User: The target is Thiamine-binding protein domain-containing protein, from Archaea.

Target sequence: MIVAEFSVIPMGAGTSAGRYIRAVHEMLRNSGIRFVPGAMSTTIEAESIEQVCMIVERANKILTDMEVQRVITTVTIDYRLDKVISIDTKLKALEGGA

Starting nanobody, numbered sequentially along the chain: QVQLVESGGGMVQPGGSLRLSCAASGFLVDFFLMSWVRRAPGKGPEWVSVISLGKGYTSYADSVEGRFTISRDNAKNTLYLQMNSLKPEDTALYYCARISLRLPGGGIAYWGQGTQVTVSS

Predicted complex (target, then binder):
């Protein structure tokens, strides 16, 4: 399992960028991918880097289909082969320091 | 949630063709590794075909290569299996499956009820 964090920032969207982000979250809700929305980014659990890239591409397409002309996209991937990770295990590591 | 519904099975003579469909809900088929699996009477499950996420690279069991084609329609969220040149040994209950290679035991995360294919004269 890979844990990734991504954001898409619709440039030129005016003061109401929230509808774009809600559309991306609706896609994630329907996708079968576990995710946690955050204030600045969205955290996802993925089985591969390819799956992360598919999600990010779909998120960008949603914004451009909604007439956004420029999107700034960031992706951070925790790709780990030495143990199994999830959103839950990363949160527990922060709480206990264990 | 996750639901897979197979259809398109039936009776056909040797040499005939059938197209199976798998309607998926609760997830997007192009985001996952998807497969067709079959179970012949009195036998265990046999892998038939797989299609990868994204661009959809395909692979087939030796027994069906050249005769069967896996595909999907992402707009309809539906997986297909085109079966040509059917033989009596293709008689089985065919299942659509969502695969996770991180799962033990062959990696089947979900599968449907199956659709029966019977090839006989």
């Amino acid at each position: 399992m890979i844990v990734a964090e991504f954001s898409v920032i619709p440039m030129g969207a005016g003061t109401s960028a929230g509808r774009y982000i809600r559309a991306v979250h609706e896609m994630l809700r329907n996708s079968g991918i576990r995710f946690v929305p955050g204030a600045m980014s969205t955290t996802i659990e993925a089985e591969s880097i390819e799956q992360v890239c598919m999600i990010v591409e779909r998120a960008n397409k949603i914004l451009t289909d909604m007439e956004v002309q420029r999107v700034i996209t960031t992706v951070t991937i925790d790709y780990r082969l030495d143990k199994v990770i999830s959103i839950d295990t990363k949160l527990k590591a922060l709480e206990g320091g264990a | 949630q996750v639901q897979l519904v197979e259809s398109g099975g039936g009776m056909v003579q040797p040499g005939g063709s059938l197209r199976l469909s798998c309607a998926a809900s609760g997830f997007l088929v192009d985001f996952f590794l998807m497969s067709w699996v079959r179970r012949a009477p009195g036998k265990g499950p046999e892998w038939v075909s797989v299609i990868s996420l994204g661009k959809g690279y395909t692979s087939y069991a030796d027994s069906v290569e050249g005769r069967f084609t896996i595909s999907r329609d992402n707009a309809k969220n539906t997986l297909y299996l085109q079966m040509n040149s059917l033989k009596p040994e293709d008689t089985a209950l065919y299942y659509c499956a969502r695969i996770s290679l991180r799962l033990p035991g062959g990696g089947i995360a979900y599968w449907g009820q199956g659709t029966q294919v019977t090839v006989s004269s």

Model: The structures and binding effects discussed here are inferred by computation, not observed in experiments.

User: What happens with asparagine in place of Asp30, in the binder's CDR1 loop?

Model: The variant is expected to be a weaker binder, so the starting design remains the baseline. The change removes a negative charge while keeping a similar shape. Neither design can be placed reliably on the target, so contacts offer no explanation.

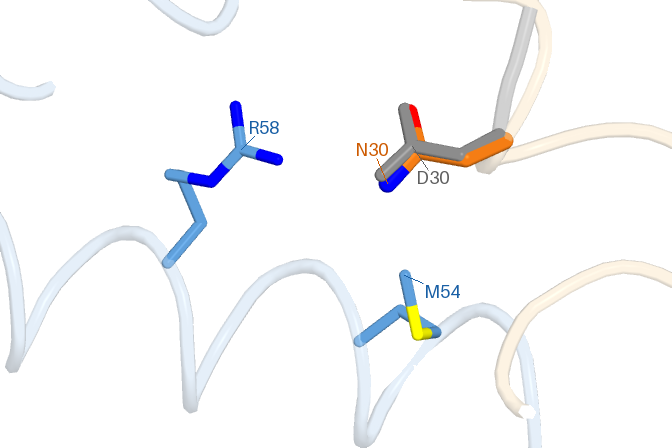
Asparagine (orange) in place of binder Asp30 (gray), with target Met54 and Arg58 in blue. Only one of the repeated predictions is pictured each time, with dashes for its possible hydrogen bonds; a bond that most other predictions lack is treated as absent in the text.

User: And phenylalanine in place of Leu28, also in CDR1?

Model: The modelled interaction gets stronger, and this variant becomes the baseline. The binder now has a defined position, with Phe28 resting against Met27, Asn30 and Ser31 on a target helix and forming a backbone-to-backbone hydrogen bond with that serine. The broad aromatic ring probably covers this surface better than leucine can.

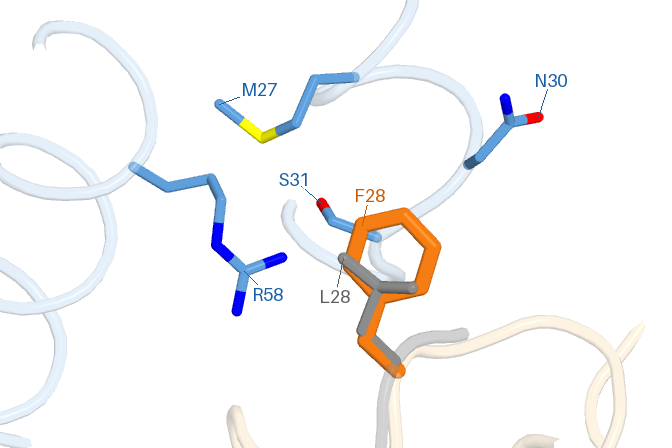
Phenylalanine in place of binder Leu28, with target Met27, Asn30, Ser31 and Arg58.

User: What about serine in place of Arg102, in CDR3?

Model: Predicted binding is about the same, and the baseline keeps arginine. Its long side chain lies against target Met1, whereas serine only grazes target Met1 and Glu47. That suggests the arginine's contact and charge contribute little overall.

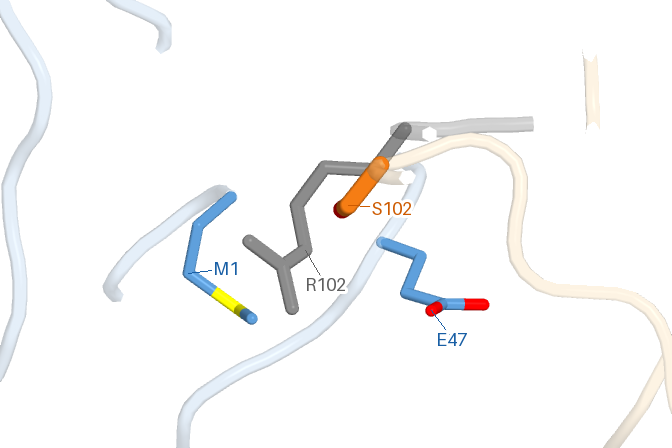
Serine in place of binder Arg102, with target Met1 and Glu47.

User: How does lysine in place of Ser100, in CDR3, fare?

Model: The modelled interaction is essentially unchanged, so serine stays. It forms a hydrogen bond with target Glu47, while lysine lies against that residue without forming the salt bridge their charges might suggest. Binder Arg102 also loses its contact with target Met1. The gains and losses may simply cancel.

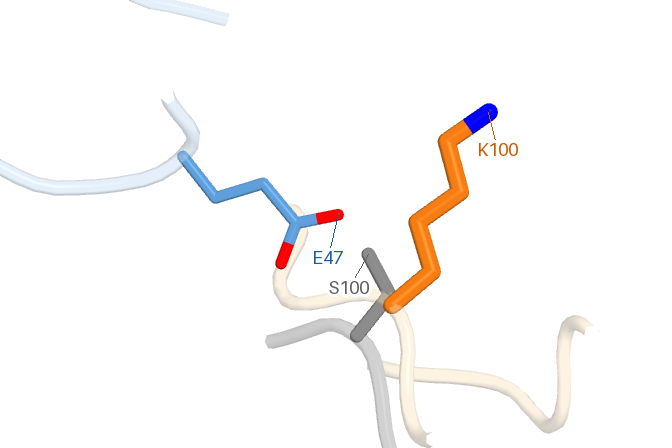
Lysine in place of binder Ser100, with target Glu47.

User: Suppose CDR1 has alanine in place of Gly26 and isoleucine in place of Phe32, and CDR3 has lysine in place of Arg102?

Model: This is expected to be a much weaker binder, and the baseline stands. Beforehand, binder Gly26 skims target residues 30 to 32, binder Phe32 covers Gly32 and Ile33 in a target loop, and binder Arg102 meets target Met1. The variant has no dependable placement. Losing the flat ring over the loop is a plausible cause, but the changes cannot be separated.

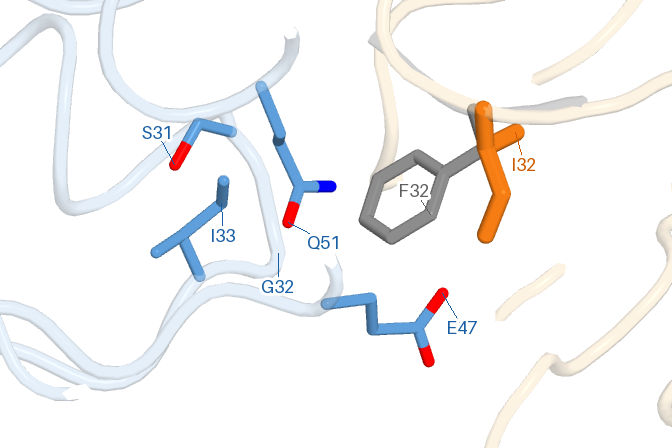
Isoleucine in place of binder Phe32, with target Ser31, Gly32, Ile33, Glu47 and Gln51.

User: What about leucine in place of Val29 in CDR1, proline in place of Leu53 in CDR2, and serine in place of Arg102?

Model: The modelled interaction gets weaker, so none is kept. In the baseline, Val29 has no consistent target contact, Leu53 leans on Glu50 and Gln51 of a target helix, and Arg102 meets target Met1. Where the variant sits is uncertain. Since serine at 102 makes little difference alone, suspicion falls on proline restricting CDR2 or the larger leucine reshaping CDR1.

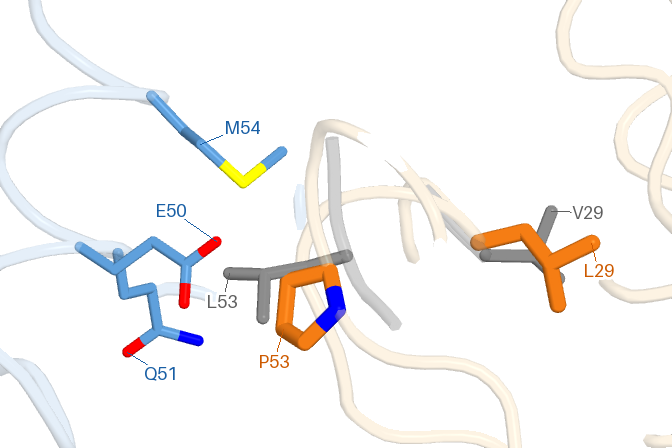
Proline in place of binder Leu53 and leucine in place of Val29, with target Glu50, Gln51 and Met54.

User: And isoleucine in place of Phe27 and valine in place of Phe28 in CDR1, with threonine in place of Ser100?

Model: A much weaker binder is expected, and the baseline is unchanged. There, Phe27 brushes target residues 30 to 32, Phe28 lies along the helix at target Ser31, and Ser100 hydrogen-bonds to target Glu47. No reliable arrangement emerges for the variant. All the new side chains branch close to the backbone, which may suit these loops poorly, and losing the ring at 28 probably contributes.

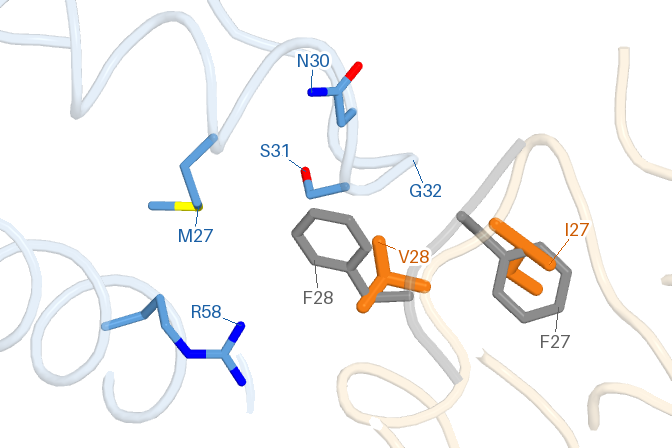
Valine in place of binder Phe28 and isoleucine in place of Phe27, overlaid on the baseline's placement, with target Met27, Asn30, Ser31, Gly32 and Arg58.

User: What does arginine in place of Leu101, in CDR3, do?

Model: It is expected to make a stronger binder, and Arg101 joins the baseline. Leucine makes only glancing contact with target Glu47, and arginine touches target Glu47 and Ser48 just as lightly. These contacts hardly explain the gain, although a positive charge near the acidic glutamate may help.

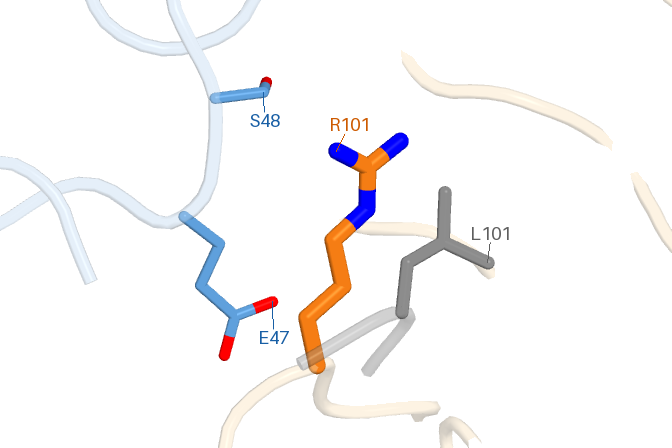
Arginine in place of binder Leu101, with target Glu47 and Ser48.

User: On that baseline, what about leucine back in place of Phe28?

Model: The modelled interaction gets weaker, so phenylalanine stays. Leucine preserves the contact and backbone hydrogen bond with target Ser31 but loses those with target Met27 and Asn30. This points to the ring's wider coverage as its advantage.

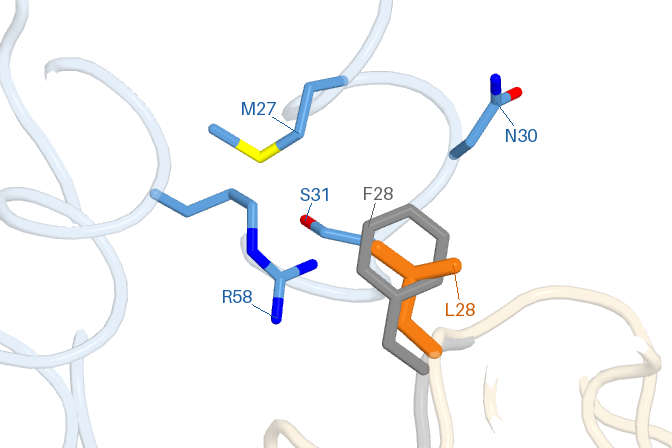
Leucine in place of binder Phe28, with target Met27, Asn30, Ser31 and Arg58.

User: What if leucine in place of Phe28 comes with leucine in place of Phe31, also in CDR1, and tyrosine in place of Arg102?

Model: That variant is expected to be a weaker binder and is set aside. Leu28 again loses target Met27 and Asn30. Binder Phe31 nestles among target Met27, Ser31, Ile33, Met54, Ile55 and Arg58, a largely hydrophobic patch. Leucine there keeps the backbone hydrogen bond to target Gln51 but no longer reaches Met27 or Ile33. Tyr102 adds target Glu47 to the Met1 contact, apparently without making up for the reduced coverage by CDR1.

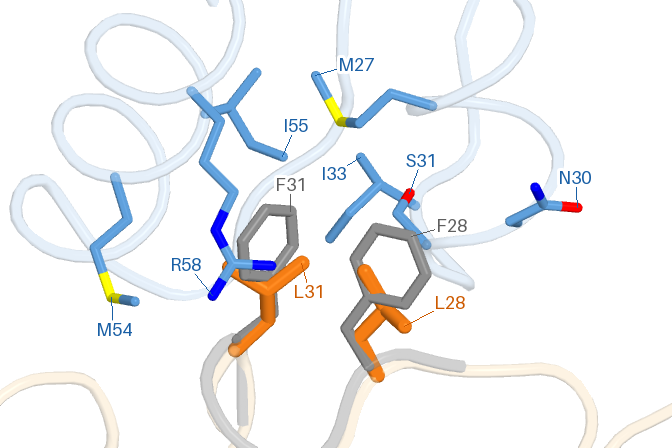
Leucines in place of binder Phe31 and Phe28, with target residues including Met27, Ile33, Met54 and Ile55.

User: Within CDR1, how about serine in place of Phe28, glutamate in place of Asp30 and methionine in place of Phe31?

Model: The modelled interaction gets far weaker, and the baseline holds. Its Asp30 forms a salt bridge with target Arg58, while its two rings cover the target helices. The variant's position is too uncertain to assign contacts. Removing both rings plausibly costs much of the buried surface, though no single change can be blamed.

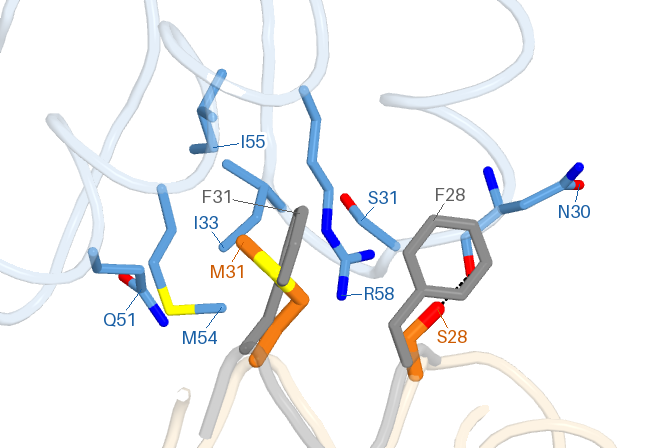
Methionine in place of binder Phe31 and serine in place of Phe28, with target residues including Ser31, Ile33, Met54 and Arg58.

User: What about tryptophan in place of Phe32 and alanine in place of Leu33 in CDR1, plus leucine in place of Arg102?

Model: This is expected to be a stronger binder, and all three changes enter the baseline. Trp32 keeps phenylalanine's contacts with target Gly32 and Ile33 and extends to target Ser31. Leu102 rests against target Glu47 as well as Met1, and binder Arg101 settles against target Ser48. Binder position 33 has no lasting target contact either way. The larger ring and a closer CDR3 fit may both help, but their shares are unknown.

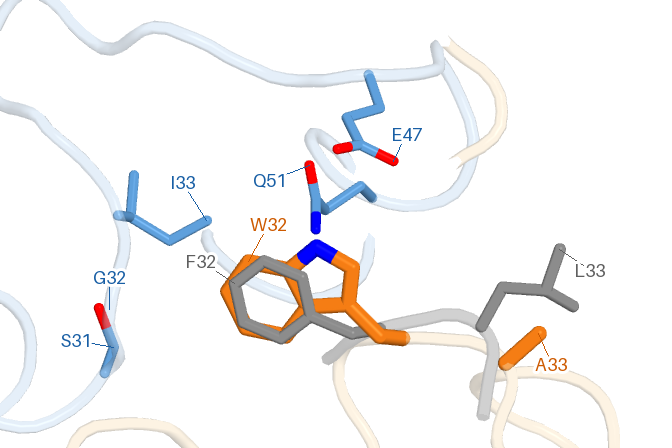
Tryptophan in place of binder Phe32 and alanine in place of Leu33, with target Ser31, Gly32, Ile33, Glu47 and Gln51.

User: And threonine in place of Tyr57, in CDR2?

Model: The variant is expected to bind about equally well, so tyrosine stays. Neither side chain consistently reaches the target, which fits a position outside the interface.

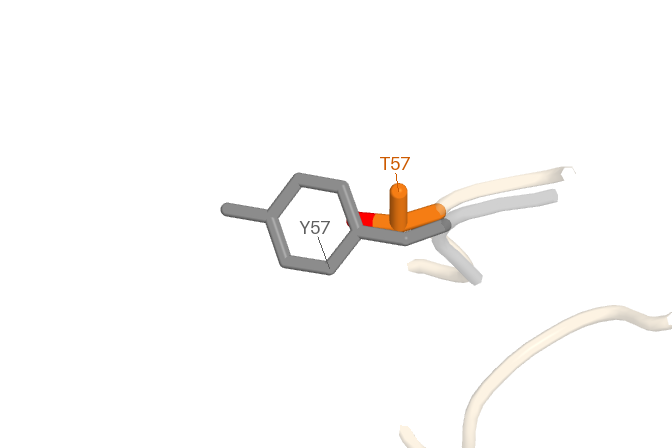
Threonine in place of binder Tyr57, with no target residue near enough to draw.

User: What follows from glutamate in place of Asp30, leucine in place of Arg101 and valine in place of Leu102?

Model: The modelled interaction gets much weaker, and none is carried forward. Glu30 retains the contact with target Met54 and the salt bridge to Arg58, and Val102 still meets target Met1 and Glu47. Leu101 keeps a backbone hydrogen bond to target Glu47 but loses Ser48. Elsewhere, binder Phe31 leaves target Ile33, and binder Trp32 trades target Ser31 and Gly32 for Glu47. The cost may come from these shifted rings together with the lost positive charge.

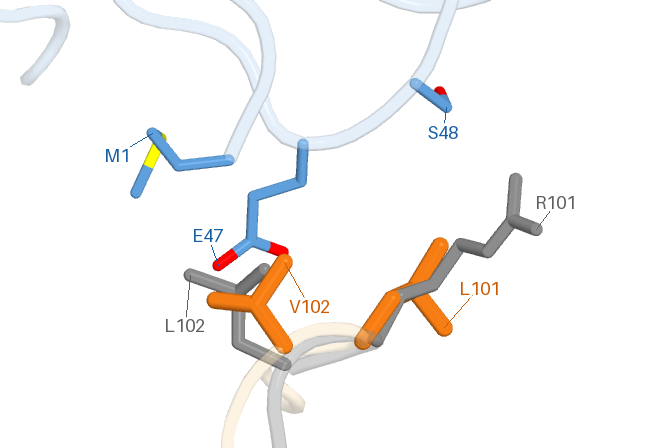
Leucine in place of binder Arg101 and valine in place of Leu102, with target Met1, Glu47 and Ser48.

User: How does arginine in place of Trp32 fare?

Model: It is expected to give a far weaker binder, so tryptophan remains. Where the ring covers target Ser31, Gly32 and Ile33, arginine only brushes target Gly32, Ile33, Glu47 and Gln51. The backbone hydrogen bonds from binder Phe28 to target Ser31 and from binder Arg101 to target Glu47 disappear, as does binder Phe31's contact with target Ile33. A flexible, charged chain seems unable to seat its neighbours as a rigid ring does.

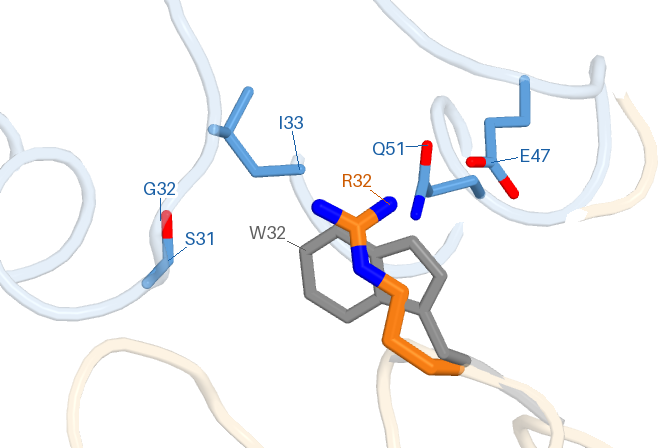
Arginine in place of binder Trp32, with target Ser31, Gly32, Ile33, Glu47 and Gln51.

User: And tyrosine in place of Phe31?

Model: The modelled interaction gets much weaker, and the baseline keeps phenylalanine. Tyrosine retains the backbone hydrogen bond to target Gln51, still meets target Met54 and Ile55, and adds a hydrogen bond to the Met54 backbone. However, it loses target Ser31, Ile33 and Arg58. Binder Asp30 loses its salt bridge and its contact with target Met54, and binder Arg101 leaves target Ser48, though binder Phe28 gains target Arg58. Accommodating a hydroxyl in this hydrophobic patch appears to cost more than the new bond returns.

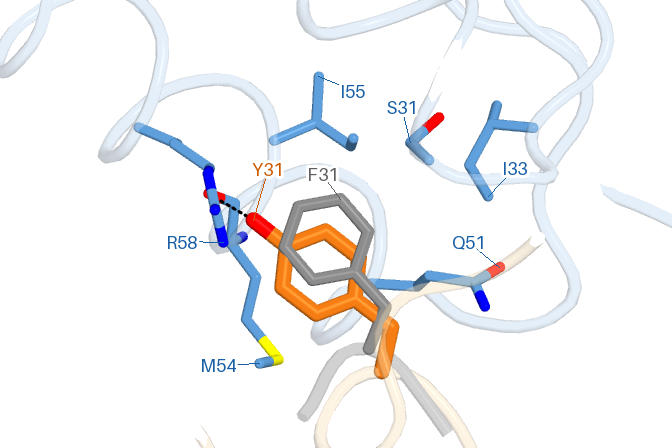
Tyrosine in place of binder Phe31, with target Ser31, Ile33, Gln51, Met54, Ile55 and Arg58.

User: What about leucine in place of Phe28, glutamate in place of Leu53 and serine in place of Leu102?

Model: A much weaker binder is expected, leaving the baseline as it is. Leu28 gives up target Met27 and Asn30. Leu53 lies against target Glu50, Gln51 and Met54, whereas glutamate keeps only Met54 and brings its negative charge close to Glu50. Ser102 scarcely reaches target Met1 and Glu47. Nearby contacts rearrange, with binder Trp32 gaining a hydrogen bond to the target Ser31 backbone and binder Arg101 losing target Ser48. Repulsion and reduced coverage probably combine.

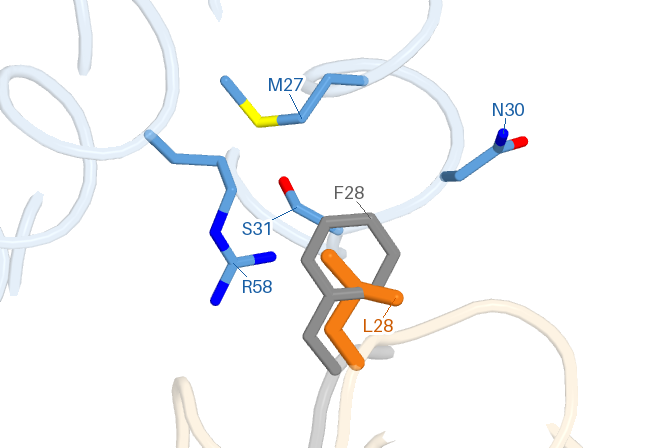
Leucine in place of binder Phe28, with target Met27, Asn30, Ser31 and Arg58.

User: And valine in place of Asp30, tryptophan in place of Phe31 and glutamate in place of Arg101?

Model: The modelled interaction gets far weaker, and the changes are dropped. The variant has no trustworthy placement, so any explanation rests on the baseline's contacts. Valine cannot form the salt bridge with target Arg58, tryptophan may be too bulky for the patch around target Met54 and Ile55, and glutamate reverses the charge beside target Glu47. Any of these could contribute.

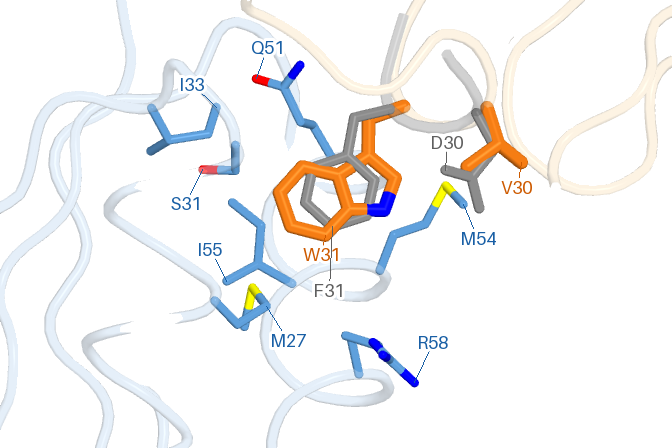
Tryptophan in place of binder Phe31 and valine in place of Asp30, with target residues including Ile33, Met54, Ile55 and Arg58.

User: Which design comes out best overall?

Model: The predictions favor this sequence: QVQLVESGGGMVQPGGSLRLSCAASGFFVDFWAMSWVRRAPGKGPEWVSVISLGKGYTSYADSVEGRFTISRDNAKNTLYLQMNSLKPEDTALYYCARISRLLPGGGIAYWGQGTQVTVSS

It carries Phe28, Trp32, Ala33, Arg101 and Leu102, and is expected to be a much stronger binder than the starting design. Confidence in its modelled interface is moderate.

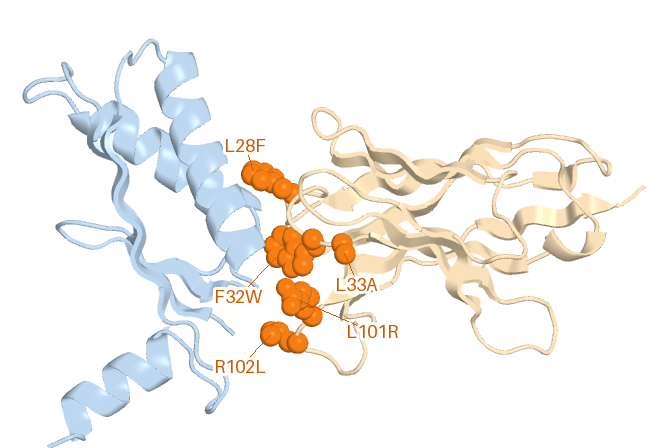
The whole final complex, with the target pale blue, the binder pale orange and side chains that differ from the start as orange spheres.

User: What does this target want from a binder?

Model: The predictions favor an aromatic CDR1: phenylalanine at 28 along target Met27, Asn30 and Ser31, phenylalanine at 31 against target Ile33, Met54 and Ile55, and a large ring at 32 over the loop at target Gly32. Single changes support each of these, although tryptophan's edge over phenylalanine at 32 appears only in combination.

Around that core, they favor arginine at 101 near target Glu47 and Ser48, and aspartate at 30 facing target Arg58. The best design also places Leu53 against target Glu50, Gln51 and Met54, and Leu102 against target Met1 and Glu47, though neither leucine's contribution is isolated. Binder Ser100 hydrogen-bonds to target Glu47, but lysine does about as well there, and binder position 57 tolerates threonine.

The predictions disfavor shrinking the ring at 28, adding a hydroxyl at 31 or putting arginine at 32. Less directly, they argue against proline at 53, and against acidic side chains at 53 or 101, where the target already presents Glu50 and Glu47.